The starting design was an antibody Fv, with one heavy and one light variable domain, modelled against the RapGH repressor from Flavobacteriales. It sat on a helical stretch near the target's N-terminus and reached across to the C-terminal loop.

Target sequence: MTLTPEKIEFLKSFGKRIETLRNEKKLSLRQLSQNCDIDYSDISKIEKGLRNIQISTILELAKGLDIQPKQLFDFETDKS

Starting design: VH: EVQLVESGGGLVQPGGSLRLSCAASGFTFSRYYMTWVRQAPGKGLEWVSVIRTGGSTDYADSVKGRFTISRHNSKNTLFLQMNSLRAEDTAVYYCARSTEAGRMDVWGQGTTVTVSS VL: DIQMTQSPSSLSASVGDRVTITCRASQSVGYFLNWYQQKPGKAPKLLIFAASGLQTGAPSRFSGSGSGTDFTLTISSLQPEDFATYYCQQTYDDKSLTFGQGTKLEIK

A model of the two together, with the target as the first chain:
Amino acid sequence: MTLTPEKIEFLKSFGKRIETLRNEKKLSLRQLSQNCDIDYSDISKIEKGLRNIQISTILELAKGLDIQPKQLFDFETDKS
Amino acid sequence: EVQLVESGGGLVQPGGSLRLSCAASGFTFSRYYMTWVRQAPGKGLEWVSVIRTGGSTDYADSVKGRFTISRHNSKNTLFLQMNSLRAEDTAVYYCARSTEAGRMDVWGQGTTVTVSS
Amino acid sequence: DIQMTQSPSSLSASVGDRVTITCRASQSVGYFLNWYQQKPGKAPKLLIFAASGLQTGAPSRFSGSGSGTDFTLTISSLQPEDFATYYCQQTYDDKSLTFGQGTKLEIK
């Protein structure tokens, strides 16, 4: 299934935000995976913007990073 | 109005140094990635460096170890420190605002760097 | 690094023509491909993002398609102001945001 260009870019931006937070916490993919119910290969694909994920996955990522879920969305999107 | 203005270009000898600046206005500077892209005379665009919102950086292999990208978020200013300059660094240097996805949606008009003996 | 190869390197076309420019990546970049327009003496301007998304303010005669390694920029009805050089850029590898070498479009 092909997502719209806007959704593709959103997933890329979201994934980059996760990678940034993980690196700020000095966590490897495996270490983040140990802190939540997400396999490290899936985390890698999410970070690359290759996965469209469920909202419940957002909660797992926030748990694994020890942050509030709103912090995952601290990036700019196209507002037009 | 979103605007980027580069400065600091000029003529420099091989082995010399130069510091480029990019003044940003009209948007929340700290929330965007910032990039440098250069264009040698008669040539295409070449990505040089990125600095991300969290402060991490990456560089093209051709400049790694010689160039340093930095930003002052409180002053809305991006910098490129260029050391050990070579003739092949001669180009127009553009600063550009980038989303986390890599979309370079706002560009400055460029500043010219000429490295010549 | 992911190498981006554009074809043709240059072309001439008439006002009203349909123009197609291609970009090939040395490995898959998914949909993470942008197109830029650059007029002589000016900074580049974003036209297309994520392979097919039209940037706000870009004319609707521009469209993008493709995924993986093969991408196309199409101008449906060429206008005099479309004389420019066009660049593709991959953003899949965000540690090395490489551009294609450019395609110069001249209007007859």

Numbering runs sequentially along each chain, with no antibody scheme, and residues not marked heavy or light belong to the target. Light Tyr31, Phe32, Phe49 and Ala50 covered the helix around Pro5 and Ile8. Heavy Glu100, Ala101 and Arg103 lay along Glu9, Lys12 and Ser13, while heavy Arg31 paired with Asp74 and Glu76 in the loop. All structures were computed rather than measured, and every effect described here rests on a prediction model's assessment of the interface. Each trial was compared with the parent sequence, meaning the best design up to that point.

Trial 1 changed heavy arginine 31 to serine and heavy arginine 103 to aspartate, and was predicted to weaken binding greatly. The model could not place the variant with confidence. Heavy Arg31, in CDR-H1, had formed salt bridges with Asp74 and Glu76, and heavy Arg103, in CDR-H3, with Glu9 and Asp78. Removing both positive charges and adding a negative one probably suited this acidic surface poorly.

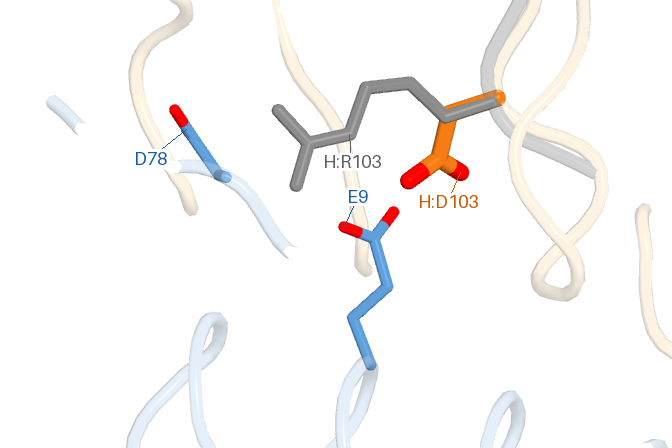
Heavy arginine 103 to aspartate, overlaid on the parent's pose near Glu9 and Asp78, with the old side chain gray, the new one orange and target residues blue. Throughout, dashed lines are the polar contacts of just the one model drawn; some don't hold up in repeat predictions, and the text doesn't count them.

In trial 2, light phenylalanine 32 to valine and light phenylalanine 49 to isoleucine underperformed badly in silico. Light Phe32, in CDR-L1, had rested against Ile8, Lys12 and Gly49, and light Phe49, in the framework, against Pro5, Glu6 and Glu9. No reliable pose emerged. The replacements were still hydrophobic, so the reach or flat face of at least one ring may have mattered.

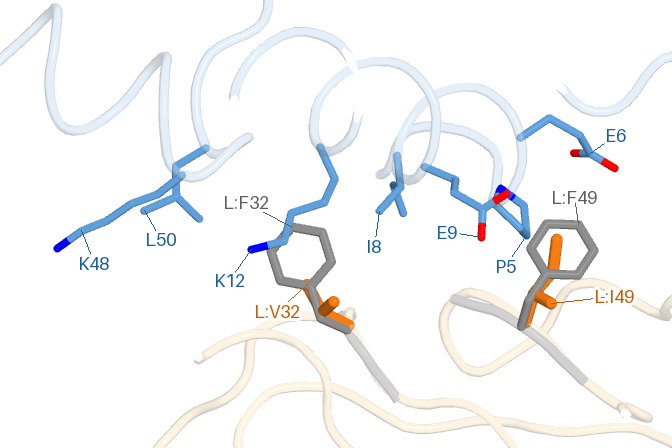
Light phenylalanine 32 to valine and phenylalanine 49 to isoleucine, overlaid on the parent's pose near Pro5, Ile8, Glu9 and Lys12.

Trial 3 took heavy glutamate 100 to tryptophan and heavy alanine 101 to tyrosine, with a strongly negative predicted effect. In the parent sequence, these CDR-H3 residues had touched Ser13 and Phe75, and Glu9 and Lys12, respectively. The variant's position was uncertain, but two large rings may have crowded a loop that lay close to the helix.

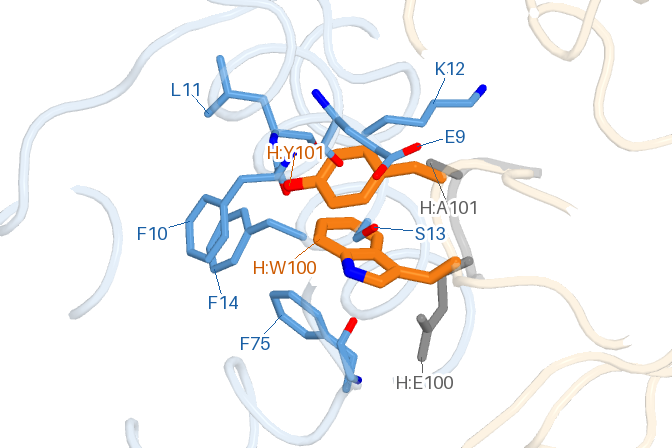
Heavy glutamate 100 to tryptophan and alanine 101 to tyrosine, overlaid on the parent's pose near Glu9, Lys12, Ser13 and Phe75.

Trial 4, heavy alanine 101 to tryptophan with light tyrosine 31 to serine, was expected to hurt considerably. Again no dependable complex was obtained. Tryptophan put bulk where a methyl group had fitted against Glu9 and Lys12, and serine removed the CDR-L1 ring that had covered Ile8. Either could have been responsible.

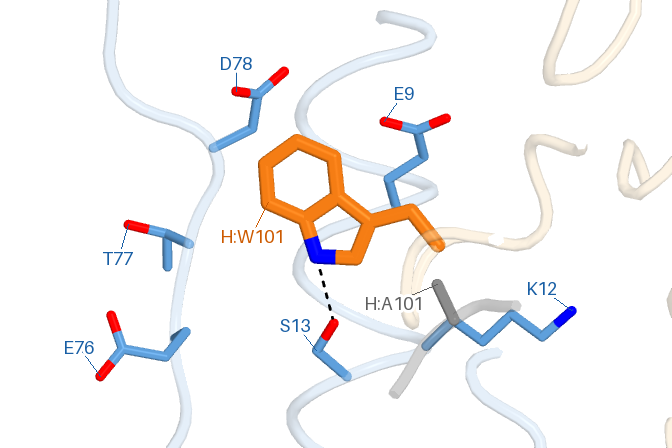
Heavy alanine 101 to tryptophan, shown with Glu9, Lys12, Ser13 and Asp78.

For trial 5, heavy arginine 52 to aspartate and heavy glycine 54 to threonine, the predicted effect was neutral. Both lay in CDR-H2. Heavy Arg52 had leaned on Lys16 despite their like charges, whereas the aspartate made no lasting contact, so lost packing may have offset any relief from repulsion. Heavy position 54 only grazed Thr20 and Glu24 in either form. The parent sequence was kept.

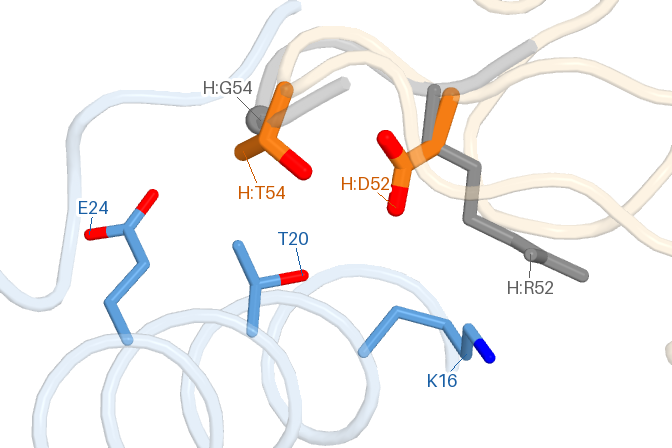
Heavy glycine 54 to threonine and arginine 52 to aspartate, shown with Lys16, Thr20 and Glu24.

Trial 6 combined light threonine 56 to isoleucine with light tyrosine 92 to aspartate and performed about as well as the parent sequence in silico. Light Thr56, in CDR-L2, had only brushed Ser80, so there was little to lose. Light position 92, in CDR-L3, hydrogen bonded to Lys12 through its backbone, and aspartate preserved that bond. Heavy Arg103 stopped packing against Asp78. Neither mutation was retained.

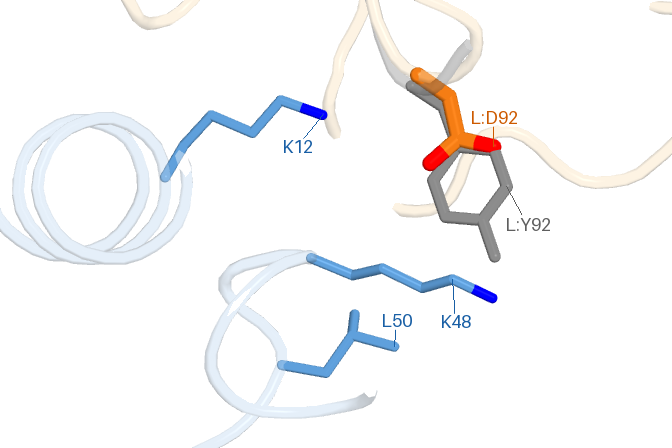
Light tyrosine 92 to aspartate, shown with Lys12, Lys48 and Leu50.

In trial 7, heavy arginine 103 to tyrosine and light phenylalanine 32 to glycine were predicted to diminish binding sharply. The model gave no trustworthy placement. Tyrosine could not replace the salt bridges to Glu9 and Asp78, and glycine left no side chain to cover Ile8 and Lys12. Both mutations removed interactions, and their shares of the loss were unknown.

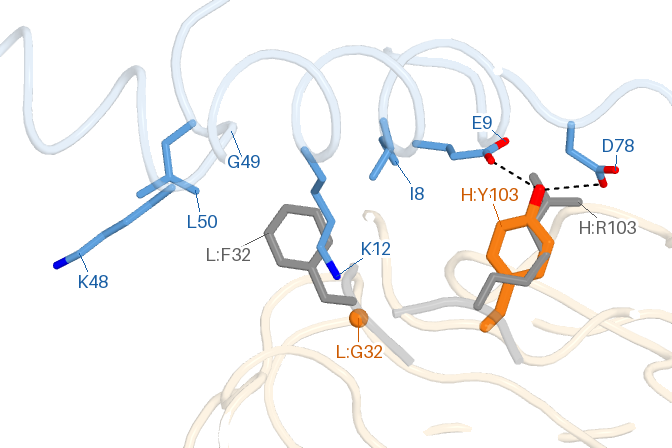
Heavy arginine 103 to tyrosine and light phenylalanine 32 to glycine, shown with Ile8, Glu9, Lys12 and Asp78.

In trial 8, heavy aspartate 105 to arginine and light threonine 91 to valine were predicted to strengthen binding greatly. Heavy Asp105, in CDR-H3, had made no consistent contact, but the arginine formed a salt bridge with Asp78. Heavy Arg97 also paired with Asp78, while heavy Arg103 ceased to. Heavy Thr99 settled against the same residue, and the backbone of heavy Ala101 hydrogen bonded to Ser13. Light Val91, in CDR-L3, lost the backbone bond to Lys12 and hardly touched it. Reversing a charge near the acidic loop was the likelier explanation, though it was not tested alone. This variant became the parent sequence.

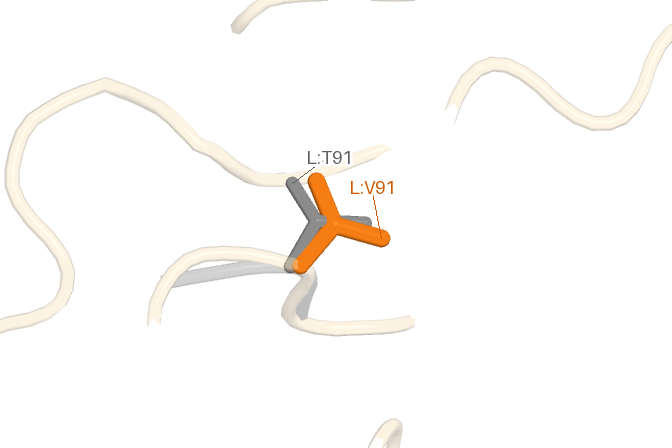
Light threonine 91 to valine, with no target residue close enough to be drawn.

Trial 9 paired heavy arginine 52 to asparagine with light threonine 56 to isoleucine, and the predicted effect was negative. Heavy Asn52 removed the like charge near Lys16 but made no stable contact. In this parent sequence, light Thr56 hydrogen bonded to the backbone of Ser80. Isoleucine kept the packing but lacked the hydroxyl, which may explain why a mutation tolerated in trial 6 now accompanied a loss.

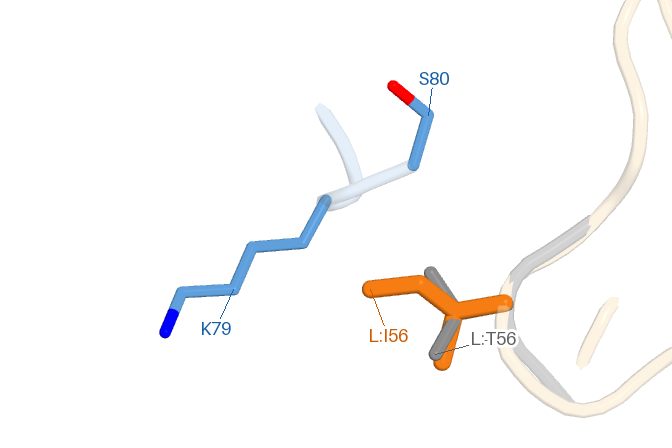
Light threonine 56 to isoleucine, shown with Lys79 and Ser80.

Trial 10 applied heavy glutamate 100 to tryptophan and heavy alanine 101 to tyrosine to the current parent sequence, and the variant underperformed by a wide margin in silico. Heavy Trp100 kept the contacts with Ser13, Lys16 and Phe75 and added Arg17. Heavy Tyr101 hydrogen bonded to the backbone of Asp78 but lost alanine's backbone bond to Ser13. The added contacts did not compensate, perhaps because the rings disturbed the loop's close fit.

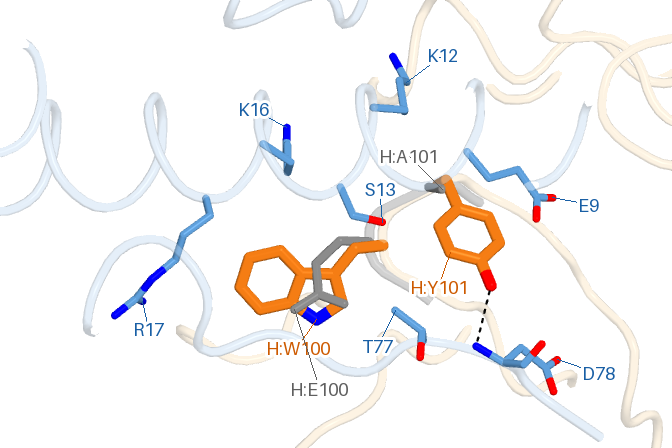
Heavy glutamate 100 to tryptophan and alanine 101 to tyrosine, shown with Ser13, Lys16, Arg17 and Asp78.

Heavy glutamate 100 to glutamine and light glycine 30 to tyrosine, in trial 11, were expected to help. Heavy Gln100 lay against Ser13, Lys16 and Phe75 as glutamate had, with the same shape but no charge. Light Gly30, in CDR-L1, had had no regular contact, whereas the tyrosine packed against Leu50. Light Phe32 joined it there, and light Tyr92 left Lys48. Covering the hydrophobic leucine plausibly contributed, though the mutations were not separated. Both passed into the parent sequence.

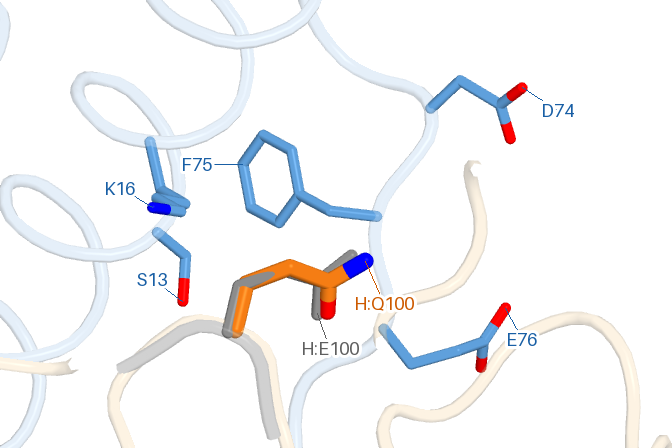
Heavy glutamate 100 to glutamine, shown with Ser13, Lys16 and Phe75.

Trial 12, heavy arginine 52 to serine with light valine 29 to isoleucine, left predicted binding essentially unchanged. Serine removed the like charge beside Lys16 without making a contact, and light position 29, in CDR-L1, stayed clear of the target. Heavy Gln100 gained a hydrogen bond to the backbone of Ser13 and light Asp94 a salt bridge with Lys12, with no net benefit. The parent sequence stood.

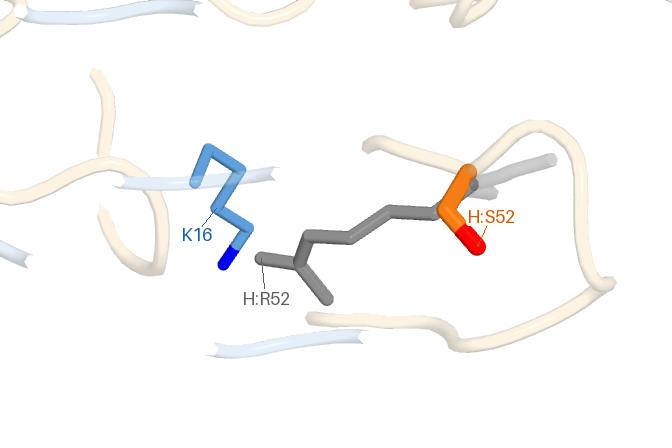
Heavy arginine 52 to serine, shown with Lys16.

In trial 13, heavy alanine 101 to glutamate and light tyrosine 31 to arginine were predicted to weaken binding severely. Heavy Glu101 hydrogen bonded to Ser13 but brought a negative charge close to Glu9, and heavy Arg103 no longer packed there. Light Arg31 still touched Ile8 and bonded to the backbone of Leu3. The backbone bond to Lys12 moved from light Tyr92 to light Val91. Repulsion and crowding at Glu9 were plausible causes, as was losing the aromatic ring.

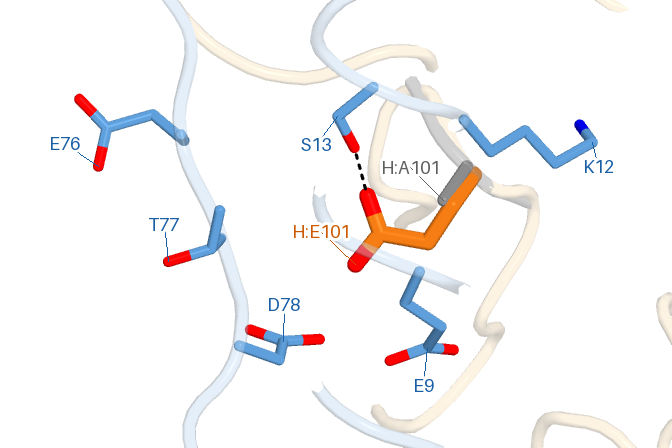
Heavy alanine 101 to glutamate, shown with Glu9, Lys12 and Ser13.

Trial 14, heavy arginine 52 to serine with heavy arginine 103 to threonine, outperformed the parent sequence in silico. Heavy Ser52 again removed the like charge near Lys16. Heavy Arg103 had packed against Glu9 and Asp78 and formed a salt bridge with Glu9. Threonine hydrogen bonded to Glu9 instead, and heavy Arg105 took over the salt bridge. Heavy Gln100 bonded to the backbone of Ser13, and light Gln55 met Ser80. The neutral trial 12 pointed toward the threonine without isolating it. Unlike in trials 1 and 7, another arginine was available to serve Glu9, which may have made heavy Arg103 dispensable. Both mutations were carried forward.

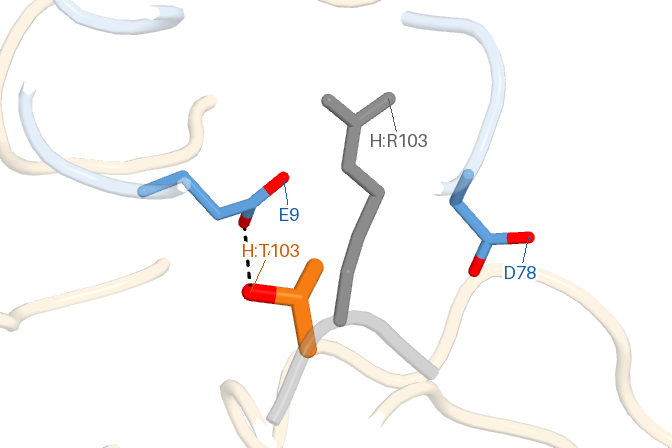
Heavy arginine 103 to threonine, shown with Glu9 and Asp78.

Trial 15 changed heavy arginine 105 to phenylalanine and light glutamine 55 to arginine, and was predicted to diminish binding. Heavy Phe105 packed against Asp78 and Ser80 but could not keep the salt bridge with Glu9. Light position 55, in CDR-L2, touched Ser80 in either form. Heavy Thr99 traded its contact with Thr77 for a hydrogen bond to Glu9, heavy Ala101 drew away from Glu9, and light Thr56 packed against Ser80. The lost charge pairing was the most likely cause.

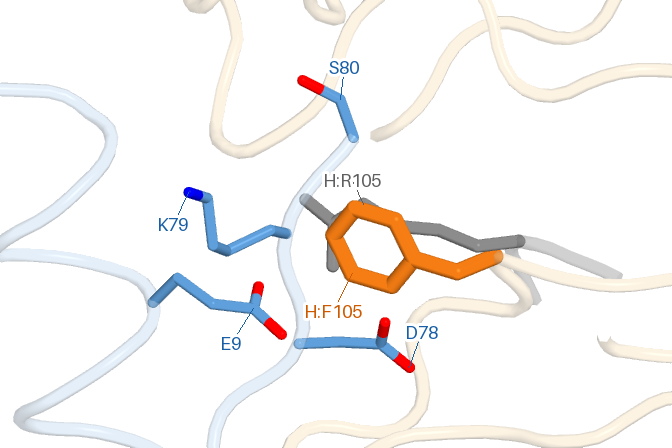
Heavy arginine 105 to phenylalanine, shown with Glu9, Asp78 and Ser80.

The best design was that of trial 14, which far outperformed the start in silico and had a confidently predicted interface. It carried heavy Ser52, Gln100, Thr103 and Arg105, and light Tyr30 and Val91.

Final design: VH: EVQLVESGGGLVQPGGSLRLSCAASGFTFSRYYMTWVRQAPGKGLEWVSVISTGGSTDYADSVKGRFTISRHNSKNTLFLQMNSLRAEDTAVYYCARSTQAGTMRVWGQGTTVTVSS VL: DIQMTQSPSSLSASVGDRVTITCRASQSVYYFLNWYQQKPGKAPKLLIFAASGLQTGAPSRFSGSGSGTDFTLTISSLQPEDFATYYCQQVYDDKSLTFGQGTKLEIK

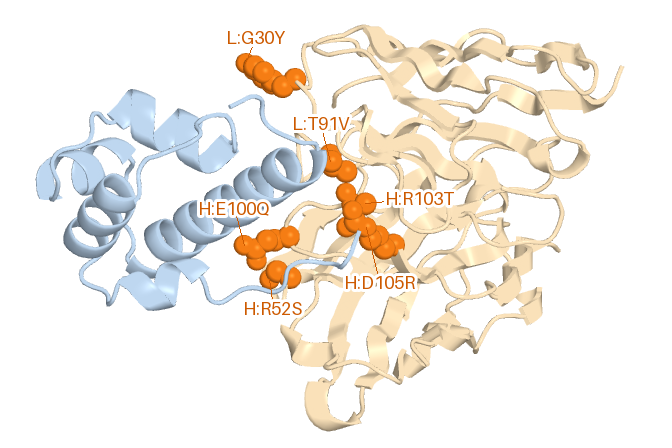
The whole final complex, with the target pale blue, the binder pale orange and side chains that differ from the start as orange spheres.

Overall, the predictions favored positive charge facing the target's acidic residues: heavy Arg31 at Asp74 and Glu76, heavy Arg97 at Asp78, and heavy Arg105 at Glu9, supported by a small hydrogen-bonding residue at heavy 103. They favored aromatic rings at light 30, 31, 32 and 49 over Pro5, Ile8 and Leu50. Along the helix, the preferred design had alanine at heavy 101 and glutamine at heavy 100, with light Asp94 pairing with Lys12 and Lys16, while light Thr56 offered a hydroxyl to the target's C-terminus. Heavy 52 appeared tolerant. Since mutations came in pairs, these preferences remained inferences, but the predictions argued against bulk at heavy 100 and 101, negative charge beside Glu9, trimming the light-chain rings at 31, 32 and 49, and leaving Glu9 without a positive partner.